An arginine on one helix of the target, a helix-turn-helix transcriptional regulator from Emticicia, lay where the two chains of a designed antibody Fv met.

Target sequence: MKLPDKKFIAMTIEIIEANYDNKDFGCPELCEALGMSRSHIHRKIKKAFNTSTSGFILQIRMEKAKEFLMQKNQKISSIAHKVGFSDANYFSRSFSTFYGISPIRYRQMLMKSRD

Starting Fv: VH: EVQLVQSGAEVKKPGASVKVSCKASGYTSDDDLAYWVRQAPGQGLEWIGEILLEEGITNFNEKFKSRATLTVDTSTSTAYLELSSLRSEDTAVYYCARGGLLEYWGQGTLVTVSS VL: DIQMTQSPSSLSASVGDRVTITCKASQNIDIFLAWFQQKPGKAPKGLIYSISKLLSGVPSRFSGSGSGTDFTLTISSLQPEDFATYYCQQAGSTPLTFGQGTKVEIK

Antibody residues are marked HC (heavy chain) or LC (light chain) and numbered sequentially along each; unmarked residues belong to the target. The arginine, R93, formed a salt bridge with HC E50 and was surrounded by HC L33, HC Y35, LC A91 and LC L96. Every statement about binding rests on a computed assessment of a predicted structure, with nothing measured. A script made each candidate from the running best, initially the starting Fv.

## Candidate 1

HC D30→I, HC D32→N, HC E55→L and LC D30→A gave a far poorer predicted binder, with no reliable pose. Four carboxylates were removed, including those near R105 and K75. Leucine also lacks the polar group that let HC E55 hydrogen-bond to S77, so lost polar pairing was a plausible cause.

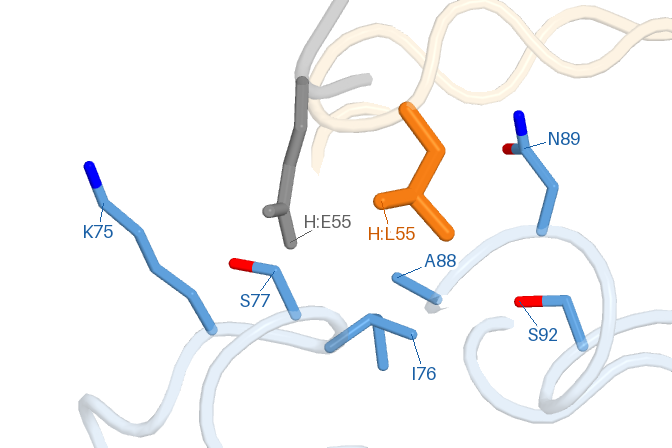
HC E55→L near K75, I76 and S77, with the old side chain gray, the new one orange and target residues blue. The close-ups each come from a single predicted structure, whose polar contacts are dashed; the description keeps to bonds found in a majority of the models.

## Candidate 2

With LC Y49→W, LC Q89→H, LC S93→I and LC T94→L, the Fv became a much poorer predicted binder. The framework residue LC Y49 had rested against G100, where a larger ring may have fitted badly. The others had made little contact, and the new complex was too uncertain to explain the loss.

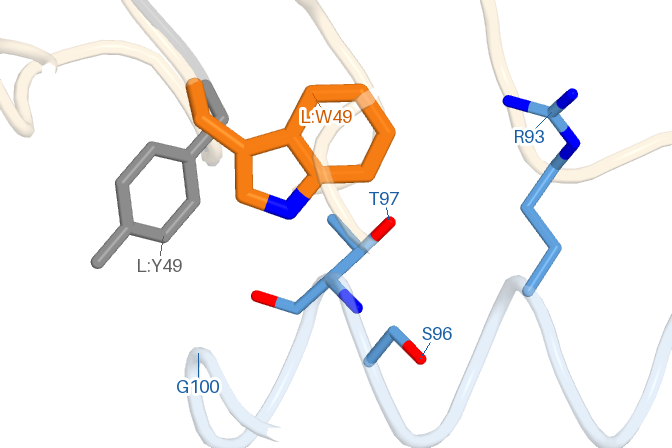
LC Y49→W near T97 and G100, overlaid on the earlier pose.

## Candidate 3

HC L33→D, LC N28→A, LC S50→L and LC Q89→T produced a far poorer predicted binder that could not be placed with confidence. Only HC L33 had made substantial contact, against N89 and R93. Aspartate there may have cost packing and buried a charge.

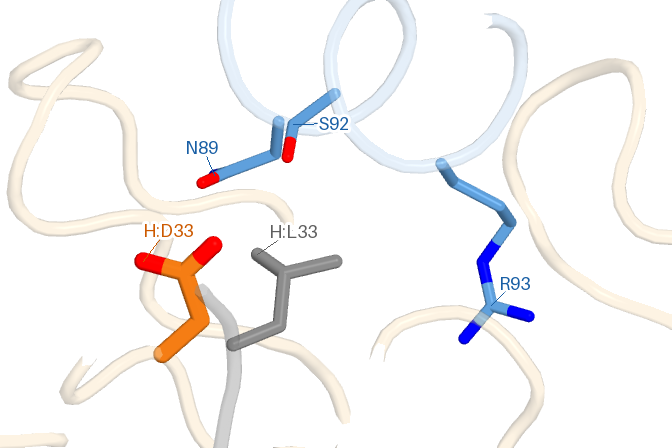
HC L33→D beside N89, S92 and R93, overlaid on the earlier pose.

## Candidate 4

Combining HC S29→Q, HC D32→L and LC L96→D made a much poorer predicted binder. HC D32 had hydrogen-bonded to S92, and LC L96 had lain against R93. Without a dependable model, the effects of disturbing these contacts could not be separated.

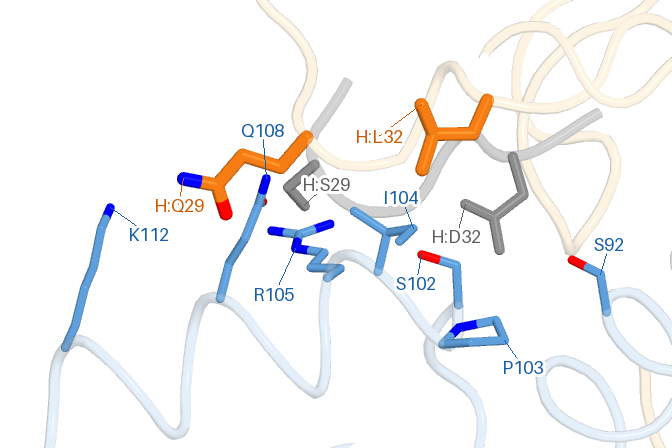
HC D32→L and HC S29→Q near S92, I104, R105 and Q108.

## Candidate 5

The candidate carrying HC D30→G, LC K53→D, LC G92→W and LC L96→Y was a far poorer predicted binder. The LC G92 backbone had hydrogen-bonded to Y90, while LC L96 flanked R93. Two large rings may have crowded this part of CDR-L3, although no trustworthy pose emerged.

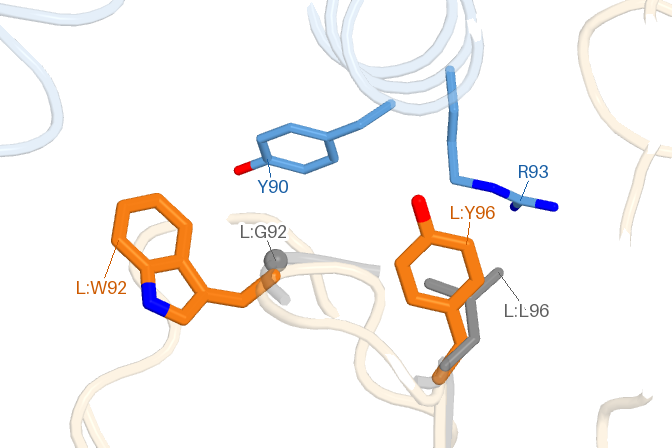
LC L96→Y and LC G92→W beside Y90 and R93, overlaid on the earlier pose.

## Candidate 6

HC E55→T, LC N28→T and LC Q89→W left a much poorer predicted binder of uncertain placement. Threonine was probably too short to reproduce the hydrogen bonds from HC E55 to I76 and S77. Tryptophan, at a position without stable target contact, could also have disturbed the Fv itself.

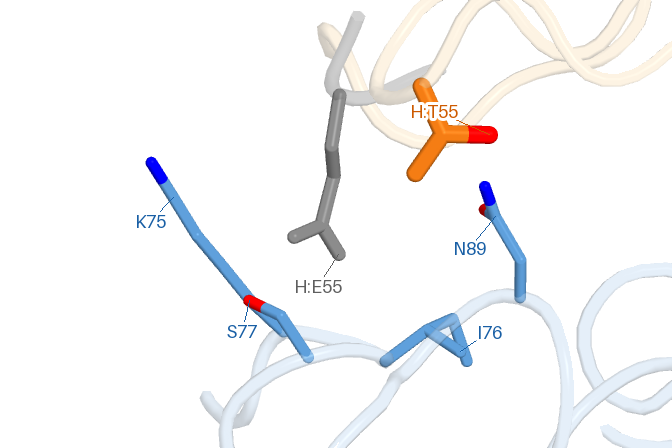
HC E55→T near K75, I76 and S77.

## Candidate 7

HC D32→L, HC T58→A and LC G92→Y gave a better predicted binder, which became the running best. In CDR-H1, HC L32 gave up the hydrogen bond to S92 and nestled among I76, S92, P103 and I104, a largely nonpolar patch that plausibly suited leucine. HC A58 made no lasting contact, and LC Y92 only grazed Y90. Elsewhere, hydrogen bonds appeared between LC K53 and the F98 backbone, and between the LC A91 backbone and R93.

The same leucine had been present in candidate 4, so its company mattered, and no substitution could be credited alone.

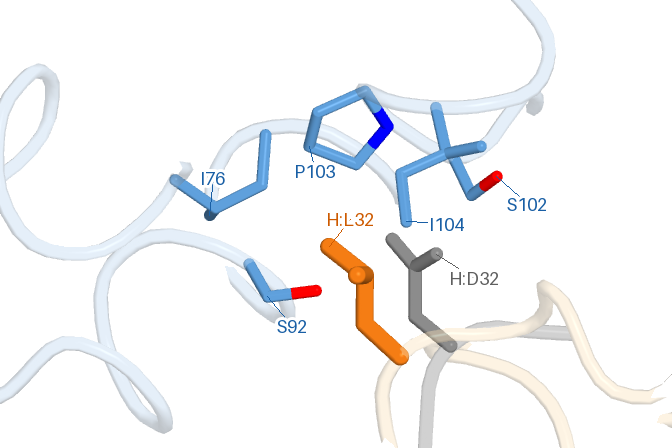
HC D32→L among I76, S92, P103 and I104.

## Candidate 8

After HC Y27→F, HC I51→V and LC Y92→F, the Fv was a comparable predicted binder, and the running best was retained. These conservative substitutions involved only marginal contacts. LC F92 brushed Y90 as tyrosine had, suggesting that the hydroxyl contributed little.

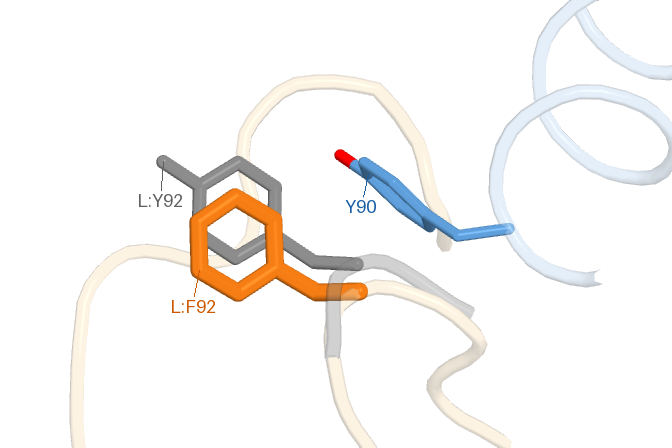
LC Y92→F beside Y90.

## Candidate 9

HC N59→R, HC G100→K and LC I31→F yielded a poorer predicted binder. HC R59 replaced a hydrogen bond to D87 with a salt bridge, HC K100 reached target G100, and LC F31 exchanged T97 for L58. However, HC L101 lost its packing against S96 and G100, and HC E50 its contact with N89, which may have outweighed the additions.

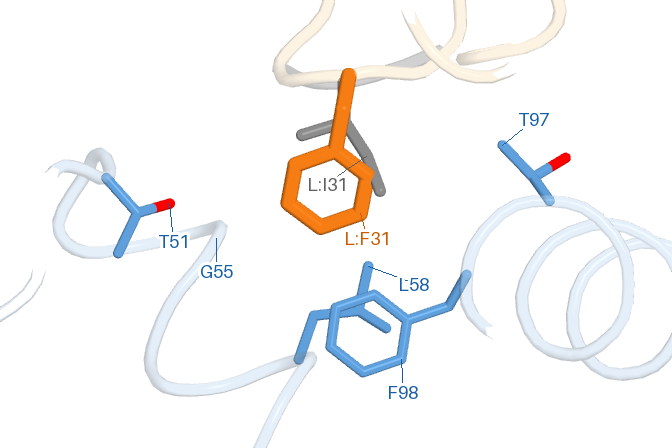
LC I31→F near L58, T97 and F98.

## Candidate 10

Together, HC D30→T, HC L32→D, LC L55→F and LC A91→S made a far poorer predicted binder. HC D30 had hydrogen-bonded to Q108, and HC L32 had occupied the patch around I76 and I104. Returning a charge there may have hurt, but the pose was too doubtful to tell.

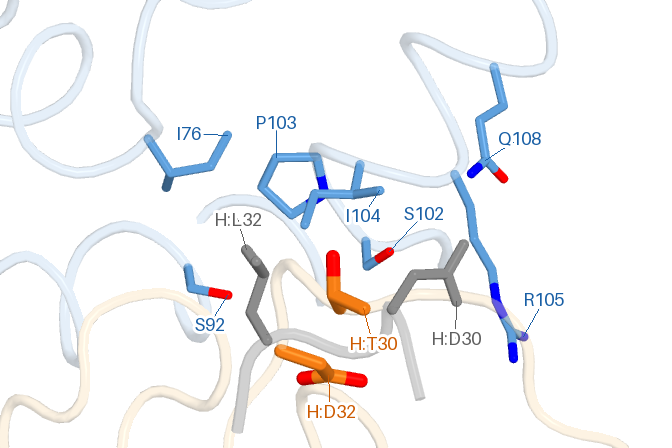
HC L32→D and HC D30→T near I76, I104 and Q108, overlaid on the earlier pose.

## Candidate 11

Introducing HC L101→R, LC I31→R and LC Y92→L resulted in a much poorer predicted binder with no convincing pose. HC L101 had covered S96 and G100, and LC I31 had covered T97 and F98. That uncharged surface probably offered little to compensate two arginines.

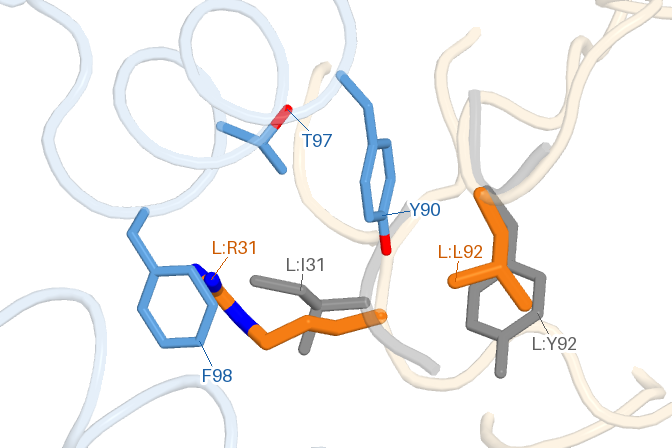
LC I31→R and LC Y92→L near Y90, T97 and F98, overlaid on the earlier pose.

## Candidate 12

The Fv bearing HC E50→S, HC E55→N, HC N59→Q and LC Y49→N was a poorer predicted binder. It sat differently on the target, with HC Q59 against M109 and HC N55 just reaching L110. Losing the R93 salt bridge and the hydrogen bonds to S77 and D87 may have released CDR-H2 from its site.

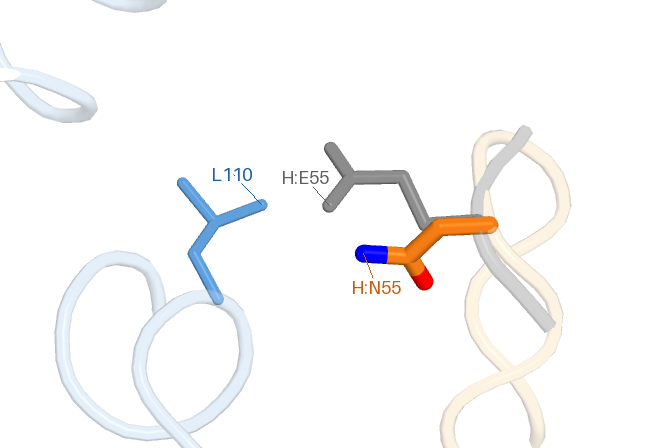
HC E55→N near L110, with the old binder overlaid on the new pose.

## Candidate 13

HC D30→Y, HC L33→I, HC I51→L and LC Y49→D led to a far poorer predicted binder. Aspartate removed the ring that had lain on T97 and G100, while isoleucine altered the shape facing N89 and S92. Either could have contributed, but the new geometry remained unresolved.

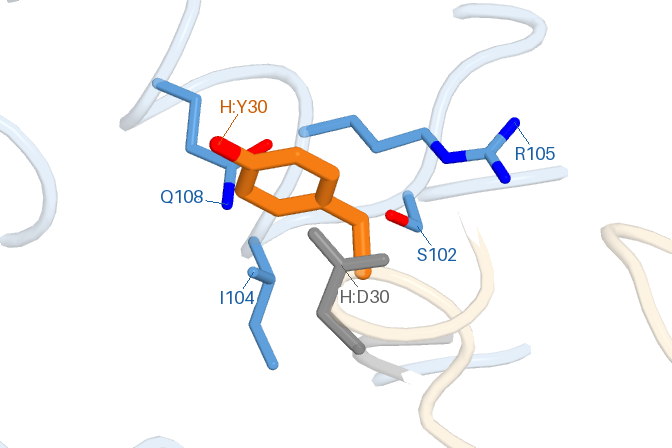
HC D30→Y near R105 and Q108, overlaid on the earlier pose.

## Candidate 14

With HC E54→S, LC A91→S, LC Y92→G and LC T94→N, the Fv became a far better predicted binder and the new running best. LC N94 hydrogen-bonded to R93, which threonine had only skimmed; the longer amide plausibly reached the arginine more readily. LC S91 kept the backbone hydrogen bond to R93 but lost alanine's packing. HC S54 and the restored LC G92 made only faint contact. The new bond was a likely contributor, though it was not tested alone.

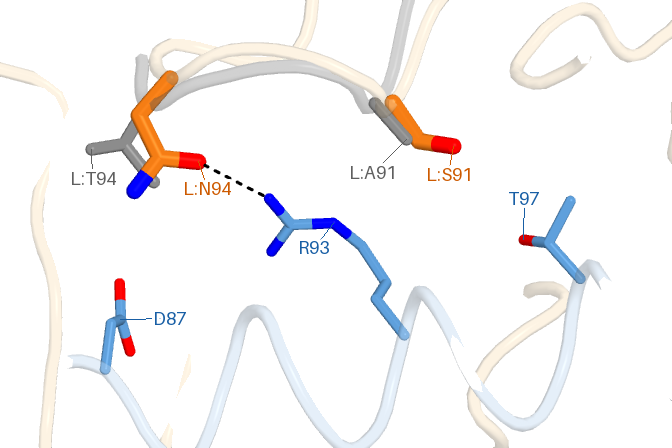
LC A91→S and LC T94→N near D87, R93 and T97.

## Candidate 15

HC S54→E, LC D30→N and LC N94→T made a much poorer predicted binder. Threonine again lacked the hydrogen bond to R93, and LC N30 lost those that aspartate had made to S52 and S54. Both losses may have mattered, whereas HC E54 remained peripheral.

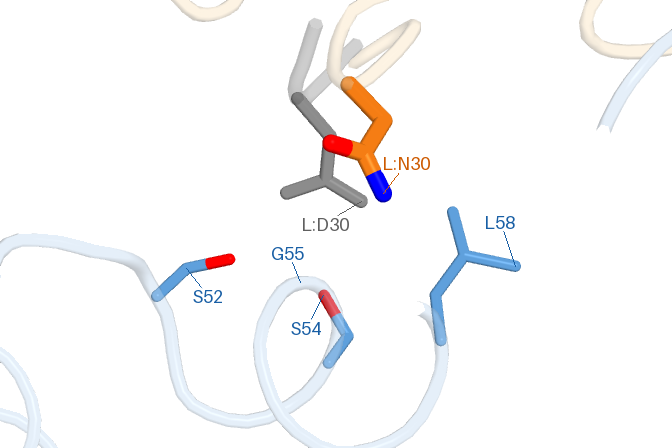
LC D30→N near S52, S54, G55 and L58.

## Candidate 16

The combination of HC S29→H, HC L32→V, LC F32→W and LC L96→Q was a far poorer predicted binder. HC H29 and LC W32 gained hydrogen bonds to R105 and Y90, respectively. Yet the shorter HC V32 no longer reached I76, S92 or P103, and LC Q96 scarcely met R93. The new bonds apparently could not replace this packing.

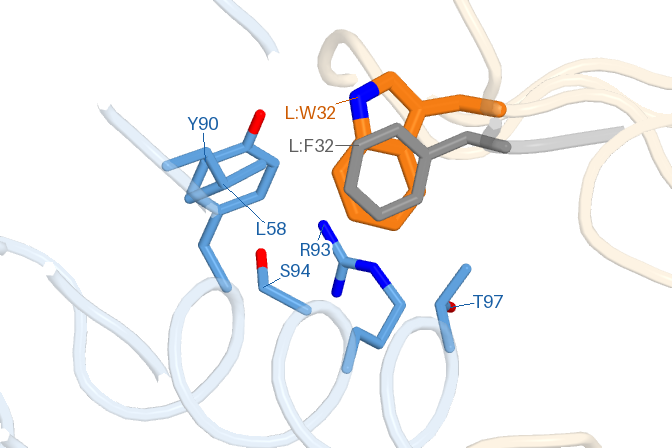
LC F32→W among L58, Y90, S94 and T97.

## What the predictions favored

Candidate 14 was the best overall, a far better predicted binder than the starting Fv, with an interface modelled at moderate confidence. It carried HC D32→L, HC E54→S, HC T58→A, LC A91→S and LC T94→N.

Final Fv: VH: EVQLVQSGAEVKKPGASVKVSCKASGYTSDDLLAYWVRQAPGQGLEWIGEILLSEGIANFNEKFKSRATLTVDTSTSTAYLELSSLRSEDTAVYYCARGGLLEYWGQGTLVTVSS VL: DIQMTQSPSSLSASVGDRVTITCKASQNIDIFLAWFQQKPGKAPKGLIYSISKLLSGVPSRFSGSGSGTDFTLTISSLQPEDFATYYCQQSGSNPLTFGQGTKVEIK

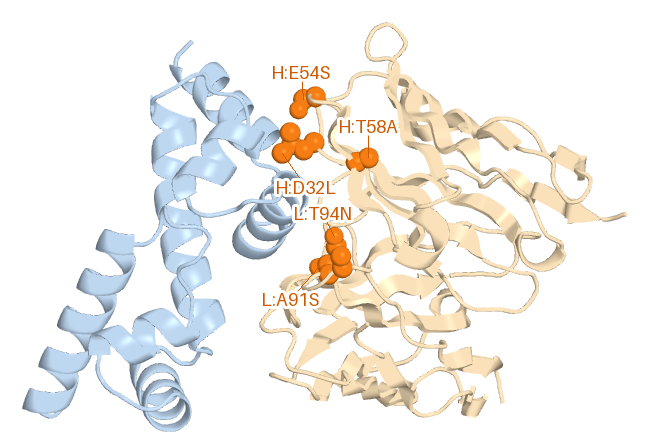
The final complex, with the target pale blue, the binder pale orange and side chains that differ from the start as orange spheres.

Because substitutions always came in groups, preferences at single positions remained inferences. The predictions favored enclosing R93 with a carboxylate at HC E50, an amide at LC N94, a backbone hydrogen bond from LC S91, and packing from HC L33, HC Y35 and LC L96. They favored leucine at HC L32 for the I76, P103 and I104 patch, and hydrophobic or aromatic side chains at HC L101, LC I31, LC F32 and LC Y49 for the surface from S94 to G100. The polar anchors were acids at HC E55, facing S77, and LC D30, facing S52 and S54, together with the amide of HC N59 facing D87.

The changes to avoid, on these predictions, were removing those acids, putting charge into the packing positions, and shortening HC L32 or replacing LC L96, even when new hydrogen bonds or a salt bridge appeared elsewhere.